# Reshaping an antibody against an archaeal toxin

Our target was an archaeal protein, the cytotoxic translational repressor of a toxin-antitoxin stability system: MFSVSLHPDVVKFLDRLAEPDRKRCVDVLKKLKEDPFTPRSGVDIKKLKGEKRVMYRLRIGDYRFEYFVEGNSVYVVEAFKRSRGYRK

We began with this antibody Fv: VH: QVQLVQSGAEVKKPGASVKVSCKGSGYTFRYFDIHWVRQAPGQRLEWIGEIYPRKGRTYYNQKFKGRVTLTVDISASTAYMELSSLRSEDTAVYYCARLSYNGLTAHGLGVWGQGTLVTVSS VL: DVVMTQSPLSLPVTPGEPASISCRSSQSLVKKLSGNYLNWYLQKPGQSPQLLIYGASNRASGVPDRFSGSGSGTDFTLKISRVEAEDVGVYYCMQDKHYPFTFGQGTKVEIK

Predicted starting complex, target first:
Amino acid sequence: MFSVSLHPDVVKFLDRLAEPDRKRCVDVLKKLKEDPFTPRSGVDIKKLKGEKRVMYRLRIGDYRFEYFVEGNSVYVVEAFKRSRGYRK
Amino acid sequence: QVQLVQSGAEVKKPGASVKVSCKGSGYTFRYFDIHWVRQAPGQRLEWIGEIYPRKGRTYYNQKFKGRVTLTVDISASTAYMELSSLRSEDTAVYYCARLSYNGLTAHGLGVWGQGTLVTVSS
Amino acid sequence: DVVMTQSPLSLPVTPGEPASISCRSSQSLVKKLSGNYLNWYLQKPGQSPQLLIYGASNRASGVPDRFSGSGSGTDFTLKISRVEAEDVGVYYCMQDKHYPFTFGQGTKVEIK
């Protein structure tokens, strides 16, 4: 299994969410421990084009989490809510 | 292994500026914050500020009132701290340190540079 | 600024005995997700600081299990179950919840 580590900005992002959304995001993020690469039911992963490192995006409702994998660790480095009408 | 290597000691006169470098190796530089911390002789550790290289986002301790500037050169995996209008009270060892984070909530300054002594004297 | 207050400031110890260091924060350091924004560092003589404990209770990689951290909110404790000669130095607590981040005064642990 992989470890999942959250950048402090991501922790702060989650802390600002209402509890139902925060719990949902945390629950889906933990599923990256099993497989951070393969899209599957309930785990909406997209591989992103990166400059020097392969990046991934996990979609959870209106929320997006970007991460990379190094060794046996998943580093979640950005979180945001989708842009209006552009990334739906 | 993750390493931070700082530039060498500096001797400066009051009113001058100093720029300390901090080169990271063994990790992907742009994704981990660099913090700067100083320690005057016999004093506690004092946080100066942080920079997140990916975004260029900075936070500064307002004690320094705009005298400090943190920058990065991502292609060189190097962070810089510039402190201007130096005073004798700025004599200290200046450290860079990298953010380490583990799991969902735990984080701290897990890797430290060797320190750079800056001496400010007439 | 959040004030971090350590006690004692000087702690002479006989090798093999336990040691305990208190850290009090002027504001709550609780994280909504879990844990606390409280870290412990050791600065051995002539060296850079090293991370011992993050999140109040998690040992950093390579830190012996004789070191343990506890506490929540405003009151935190670092314990060394059996002090060894290499444990001498100054111990600092640090909060990273509120800008600017701040350290305690330090606790100097030395062999008597």

The site covered a helical stretch from Pro8 to Asp15, nearby helical residues such as Val26 and Lys30, and strands carrying Val4 to Leu6, Phe68, Glu70, Tyr75, Val77 and Glu78. Loops added His7, Arg53 and Met55.

I will mark the antibody's heavy and light chains H: and L: and leave target residues unprefixed, numbering each chain sequentially. All structures and binding outcomes were computed, and none was measured. A script chose the edits, making each mutant from the best design so far, which I will call the baseline.

## 1. H:His107→Leu

For H:His107→Leu, predicted binding was about unchanged from the baseline. Histidine had rested against Pro8, and leucine did the same, which suggested that a nonpolar side chain could stand in for the ring. The starting design remained the baseline.

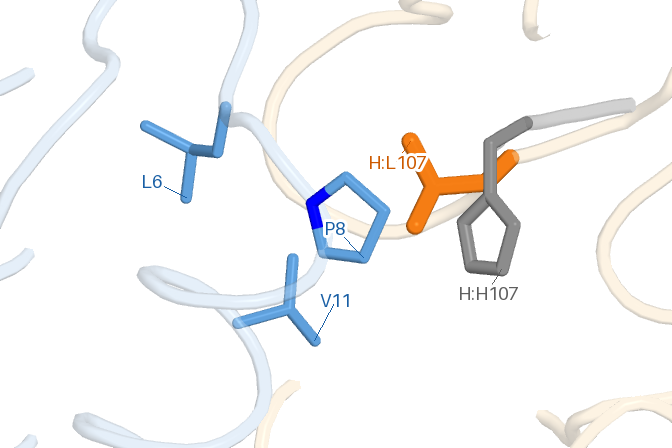
H:His107→Leu is shown with Leu6, Pro8 and Val11, with the old side chain gray, the new one orange and target residues blue. Each close-up shows one of several predicted models, with close polar atoms joined by dashes; the text goes by what most predictions agree on, which may be fewer bonds.

## 2. H:Asn102→Gln

The H:Asn102→Gln mutant was expected to bind more tightly, and it became the baseline. Either amide only grazed Ser5. Elsewhere, H:Lys55 gained a salt bridge to Asp9, while H:Arg54 lost its bridge to Glu66 and L:Tyr37 its hydrogen bond to Asp15. These mixed changes did not clearly explain the gain.

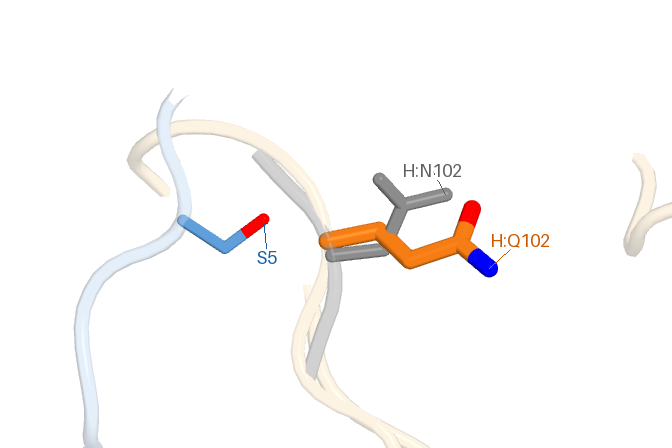
H:Asn102→Gln is shown beside Ser5.

## 3. H:Tyr27→His, H:Phe32→Val and H:Leu99→Val

With H:Tyr27→His, H:Phe32→Val and H:Leu99→Val, modelled binding trailed the baseline by a wide margin. H:His27 made a hydrogen bond to Glu70, but neighbouring H:Thr28 lost its own. H:Val99 still reached Pro8, whereas H:Val32 gave up the ring's contacts with Phe68 and Tyr75. That lost aromatic packing was a plausible cause, though the edits were not tested separately.

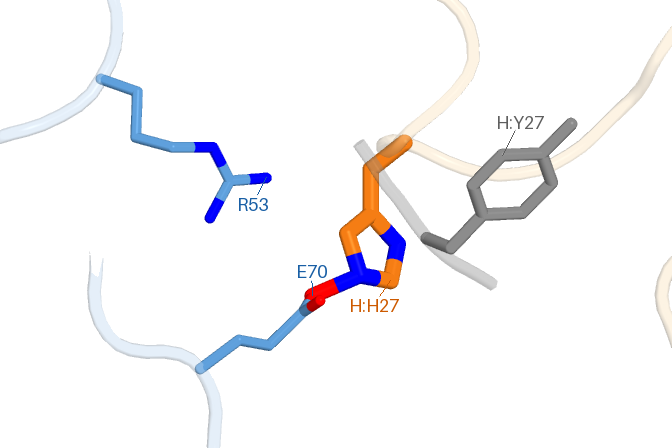
H:Tyr27→His is shown with Arg53 and Glu70.

## 4. H:Lys55→Glu, H:Leu104→Pro and L:Ser34→Thr

For H:Lys55→Glu, H:Leu104→Pro and L:Ser34→Thr, the predicted outcome was a large loss of affinity. Lysine had formed salt bridges with Asp9 and Glu78; glutamate instead put a like charge near Glu78. Proline made a backbone hydrogen bond with Leu6 but lost leucine's packing against Val4, Leu6 and Lys30. L:Thr34 stayed peripheral, so charge repulsion and lost packing seemed the likelier causes.

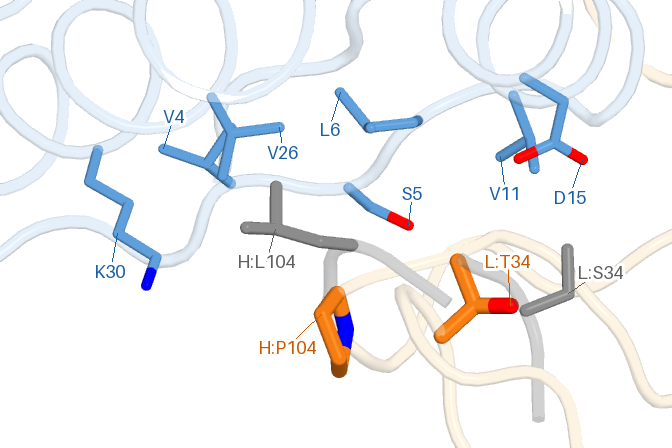
H:Leu104→Pro and L:Ser34→Thr are shown with Val4, Leu6, Val11, Asp15 and Lys30.

## 5. H:Thr28→Ser, H:Arg54→Asn and H:Tyr101→Met

Given H:Thr28→Ser, H:Arg54→Asn and H:Tyr101→Met, affinity was predicted to increase, and all three edits were carried forward. Serine kept the hydrogen bond to Glu70, added one to Arg53 and settled against Phe68. Methionine preserved the backbone bond to Ser5 and the packing against Leu6, His7 and Tyr75. Asparagine gave up arginine's salt bridge to Glu78, so that pairing appeared dispensable here. No edit could be credited alone.

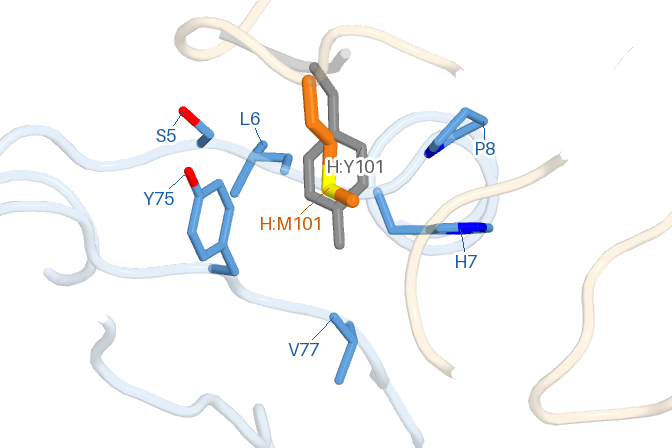
H:Tyr101→Met is shown with Ser5, Leu6, His7 and Tyr75.

## 6. H:Leu104→Tyr

With H:Leu104→Tyr, the antibody's computed hold on the target was essentially unchanged. Leucine had lain against Leu6 and Lys30; tyrosine lay against Val4 and Leu6 and made a backbone hydrogen bond with the latter. This patch apparently accommodated a larger ring without rewarding it, and leucine stayed.

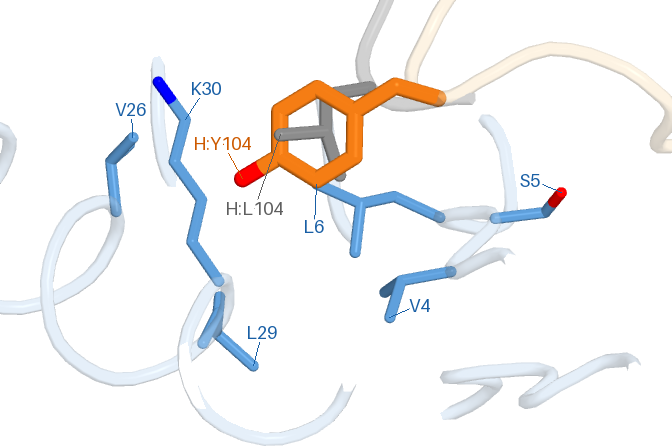
H:Leu104→Tyr is shown with Val4, Leu6, Val26 and Lys30.

## 7. H:Tyr27→Arg, H:Phe32→Ile and H:Leu99→Gly

For H:Tyr27→Arg, H:Phe32→Ile and H:Leu99→Gly, predicted binding was greatly weakened relative to the baseline. Arginine paired with Glu70 but also approached the positive Arg53, and H:Ser28 lost its contacts. Isoleucine did not keep the ring's contact with Tyr75, and glycine had no side chain to offer Pro8. A new salt bridge apparently could not pay for so much disruption.

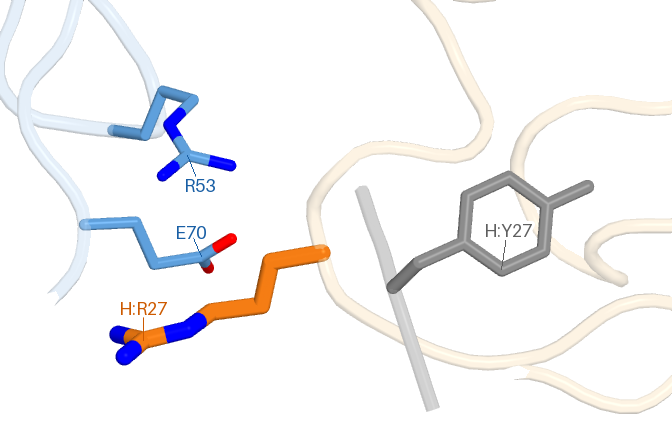
H:Tyr27→Arg is shown with Arg53 and Glu70, with the old binder laid onto the new pose.

## 8. H:Ser28→Ala

The H:Ser28→Ala mutant was expected to bind about as well as the baseline. Alanine kept the contact with Phe68 but lost the hydrogen bonds to Arg53 and Glu70. Those bonds therefore seemed to add little, perhaps because water can satisfy such groups nearly as well. Serine was retained.

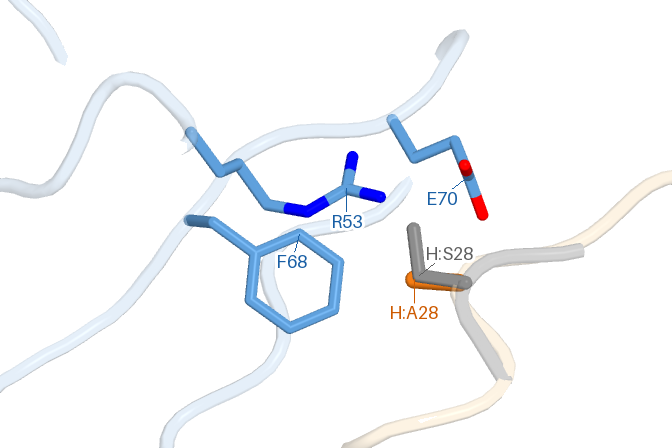
H:Ser28→Ala is shown with Arg53, Phe68 and Glu70.

## 9. H:Tyr31→Asn, H:Phe32→Trp and H:Arg57→His

After H:Tyr31→Asn, H:Phe32→Trp and H:Arg57→His, modelled binding fell far behind the baseline. Tyrosine had covered Met55, Phe68 and Val77, phenylalanine had met Tyr75, and arginine had paired with Asp9. The mutant could not be placed reliably on the target, so its contacts were unknown. Disturbing the aromatic pair and a salt bridge together may have been too much.

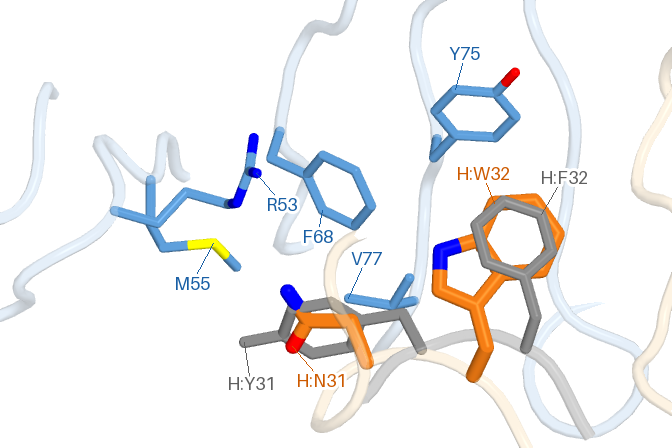
H:Tyr31→Asn and H:Phe32→Trp are shown with Met55, Phe68, Tyr75 and Val77.

## 10. H:Tyr31→Phe, H:Gly103→Asn and L:Lys32→Gly

For H:Tyr31→Phe, H:Gly103→Asn and L:Lys32→Gly, the prediction was a gain of affinity, making this the new baseline. Phenylalanine covered the same nonpolar Met55, Phe68 and Val77 without a hydroxyl. H:Asn103 lost glycine's backbone bonds to Ser5 and Leu6, but H:Leu104 took over the bond to Leu6. H:Thr105 now reached Val11 and H:Phe32 reached Phe68, while L:Gly32 only brushed Asp15. The loops may have seated better, but the credit belonged to the set.

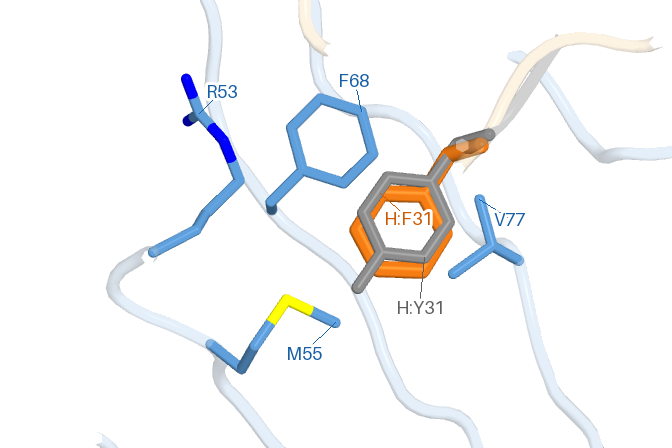
H:Tyr31→Phe is shown with Arg53, Met55, Phe68 and Val77.

## 11. L:Tyr99→Phe

Given L:Tyr99→Phe, affinity was predicted to stay roughly where it was. Tyrosine had only skimmed Lys12, and phenylalanine made no lasting contact. The hydroxyl seemed to matter little at this edge of the interface, and the edit was not kept.

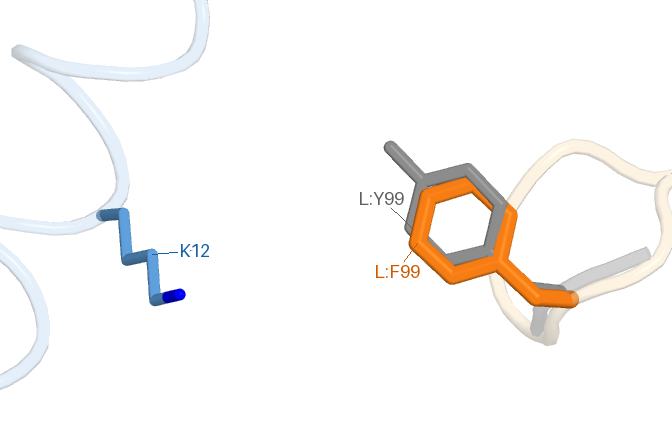
L:Tyr99→Phe is shown beside Lys12.

## 12. H:Gln102→Asn

With H:Gln102→Asn, the modelled grip on the target hardly changed. Both residues made only glancing contact with Ser5. This edit undid mutant 2 without undoing its gain, so glutamine's advantage may have depended on the earlier surroundings. Glutamine stayed in the baseline.

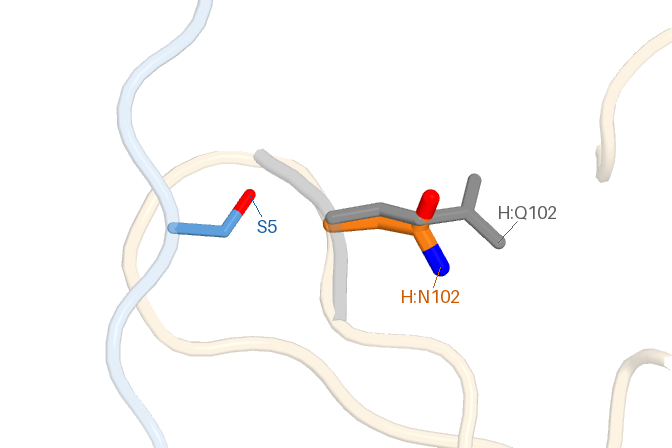
H:Gln102→Asn is shown beside Ser5.

## 13. H:Met101→Glu, H:Asn103→Ser and H:His107→Gly

For H:Met101→Glu, H:Asn103→Ser and H:His107→Gly, computed binding was much weaker than the baseline's. Glutamate hydrogen-bonded to Tyr75 but lost the contact with His7 and the backbone bond to Ser5. Glycine removed histidine's bond to the Leu6 backbone and its contact with Pro8, while serine remained marginal. Together, the edits probably loosened the antibody along Ser5 to Pro8.

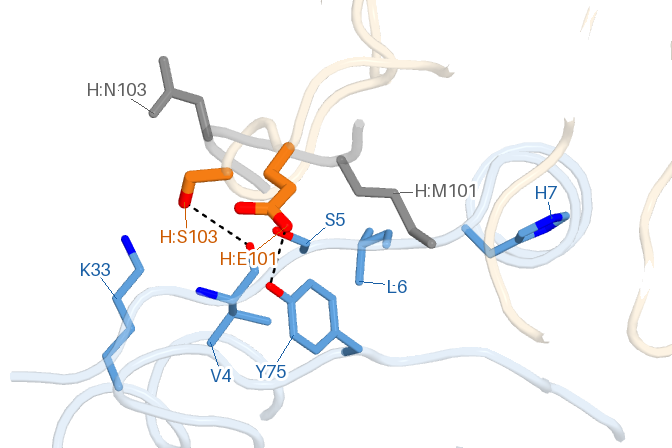
H:Met101→Glu and H:Asn103→Ser are shown with Val4, Ser5, His7 and Tyr75.

## 14. H:Phe31→Ile, H:Phe32→Val and H:Met101→Asn

The mutant carrying H:Phe31→Ile, H:Phe32→Val and H:Met101→Asn was expected to bind far less tightly than the baseline. The old side chains had together covered His7, Met55, Phe68, Tyr75 and Val77. No trustworthy arrangement of the new complex emerged, so I could only infer that the smaller replacements failed to fill that surface.

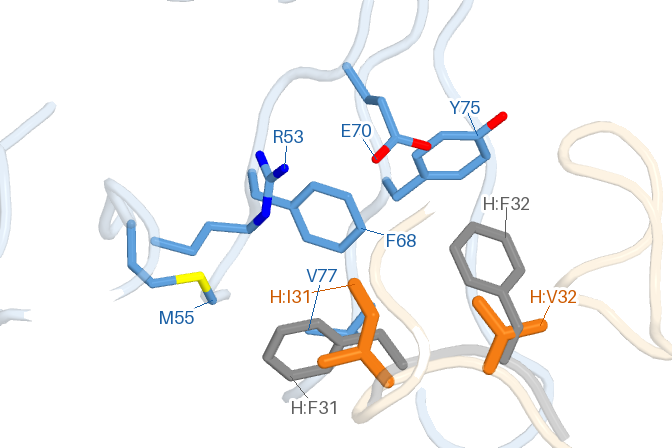
H:Phe31→Ile and H:Phe32→Val are shown with Met55, Phe68, Tyr75 and Val77, with the mutant laid onto the earlier design's pose.

## 15. H:Phe31→Tyr, H:Met101→Tyr and L:Gly32→Lys

With H:Phe31→Tyr, H:Met101→Tyr and L:Gly32→Lys, all returns to starting residues, predicted binding lagged far behind the baseline. Yet each touched more of the target: H:Tyr31 added Arg53, H:Tyr101 added packing against Ser5 and Leu6, and L:Lys32 leaned on Asp15. Elsewhere, H:Phe32 lost Phe68, L:Leu33 lost Val26, and H:Ser28 lost its backbone bond to Glu70. Extra bulk may have unsettled the fit, though the contacts gave no clear explanation.

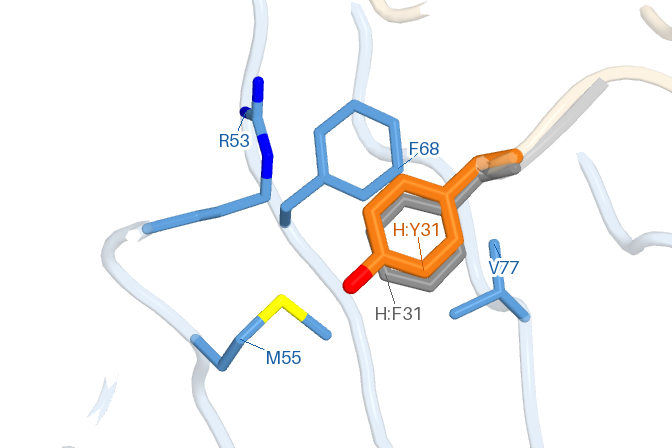
H:Phe31→Tyr is shown with Arg53, Met55, Phe68 and Val77.

## 16. H:Phe31→Gly, H:Leu99→Tyr and H:Asn103→Ser

For H:Phe31→Gly, H:Leu99→Tyr and H:Asn103→Ser, the predicted result was a steep loss of affinity. Glycine could not replace the ring against Met55, Phe68 and Val77. Tyrosine still met Pro8 and serine remained marginal, although H:Met101 lost its backbone bond to Ser5. The vacated hydrophobic patch offered the simplest explanation, but it was not isolated.

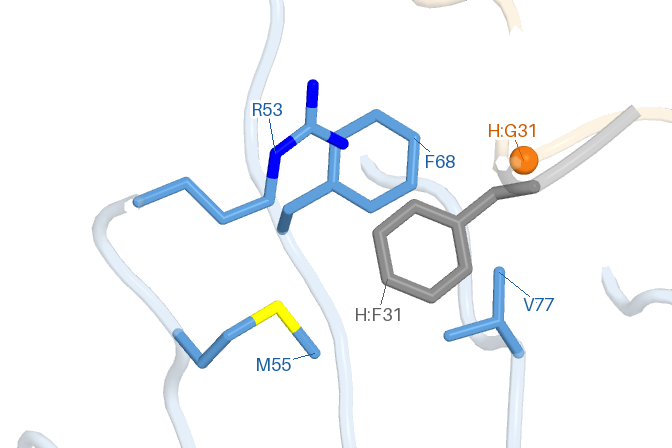
H:Phe31→Gly is shown with Arg53, Met55, Phe68 and Val77.

## 17. H:Leu104→Val, H:His107→Tyr and L:Tyr37→Phe

Given H:Leu104→Val, H:His107→Tyr and L:Tyr37→Phe, affinity was expected to decrease. The shorter valine held on to Leu6 but no longer reached Val4 or Lys30. H:Tyr107 kept the bond to the Leu6 backbone and spread across Leu6, His7 and Pro8, while L:Phe37 lost faint contacts with Val11 and Asp15. Valine's reduced reach may have outweighed anything the larger ring offered.

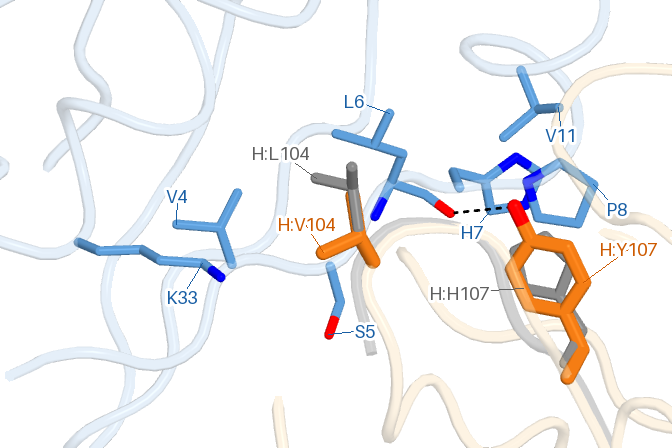
H:Leu104→Val and H:His107→Tyr are shown with Val4, Leu6, His7 and Pro8.

## 18. H:Phe31→Glu, H:Tyr52→Phe and H:Gln102→Arg

With H:Phe31→Glu, H:Tyr52→Phe and H:Gln102→Arg, the computed hold on the target loosened sharply. Glutamate formed a salt bridge with Arg53 and still touched Phe68, but lost Met55 and Val77. H:Phe52 stayed against His7, and H:Arg102 scarcely met Ser5. Hydrogen bonds from H:Ser28 to Arg53 and from H:His107 to Leu6 also disappeared. A charge was probably a poor substitute for the ring on this nonpolar patch.

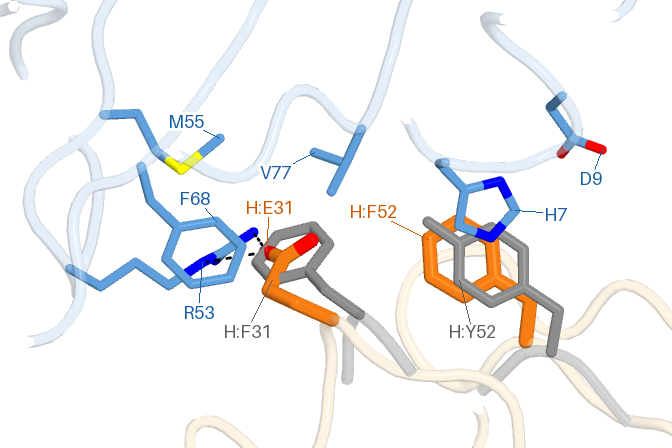
H:Phe31→Glu and H:Tyr52→Phe are shown with His7, Arg53, Met55, Phe68 and Val77.

## What the predictions favored

The best design was mutant 10: VH: QVQLVQSGAEVKKPGASVKVSCKGSGYSFRFFDIHWVRQAPGQRLEWIGEIYPNKGRTYYNQKFKGRVTLTVDISASTAYMELSSLRSEDTAVYYCARLSMQNLTAHGLGVWGQGTLVTVSS VL: DVVMTQSPLSLPVTPGEPASISCRSSQSLVKGLSGNYLNWYLQKPGQSPQLLIYGASNRASGVPDRFSGSGSGTDFTLKISRVEAEDVGVYYCMQDKHYPFTFGQGTKVEIK

It carried H:Thr28→Ser, H:Tyr31→Phe, H:Arg54→Asn, H:Tyr101→Met, H:Asn102→Gln, H:Gly103→Asn and L:Lys32→Gly. Its predicted binding was far better than that of the starting design, and its interface was modelled with confidence.

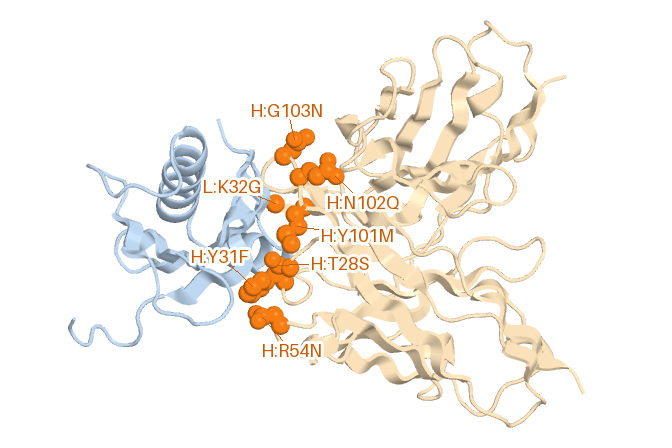
The whole final complex is shown with the target pale blue, the binder pale orange and side chains that differ from the start as orange spheres.

So what did this target want? The predictions favored phenylalanines at H:31 and H:32, covering Met55, Phe68, Tyr75 and Val77. Every mutant with a nonaromatic residue at either position fared far worse, although each carried other edits too.

Along Val4 to Pro8, they favored backbone hydrogen bonds supported by substantial, mostly nonpolar side chains: leucine at H:99, methionine at H:101, leucine or tyrosine at H:104, and histidine or leucine at H:107. Around this core, the best model placed H:Asp33 and H:Tyr52 at His7, the positive H:Lys55 and H:Arg57 at Asp9, and L:Leu33 against Leu14, Arg22 and Val26. Serine or alanine served at H:28, and either amide ultimately served at H:102.

With the caution that these edits came in groups, the predictions argued against shrinking the core side chains, placing acids at H:31, H:55 or H:101, and restoring the tyrosines at H:31 and H:101 together with L:Lys32. Above all, they favored preserving hydrophobic packing over trading it for a new salt bridge or hydrogen bond.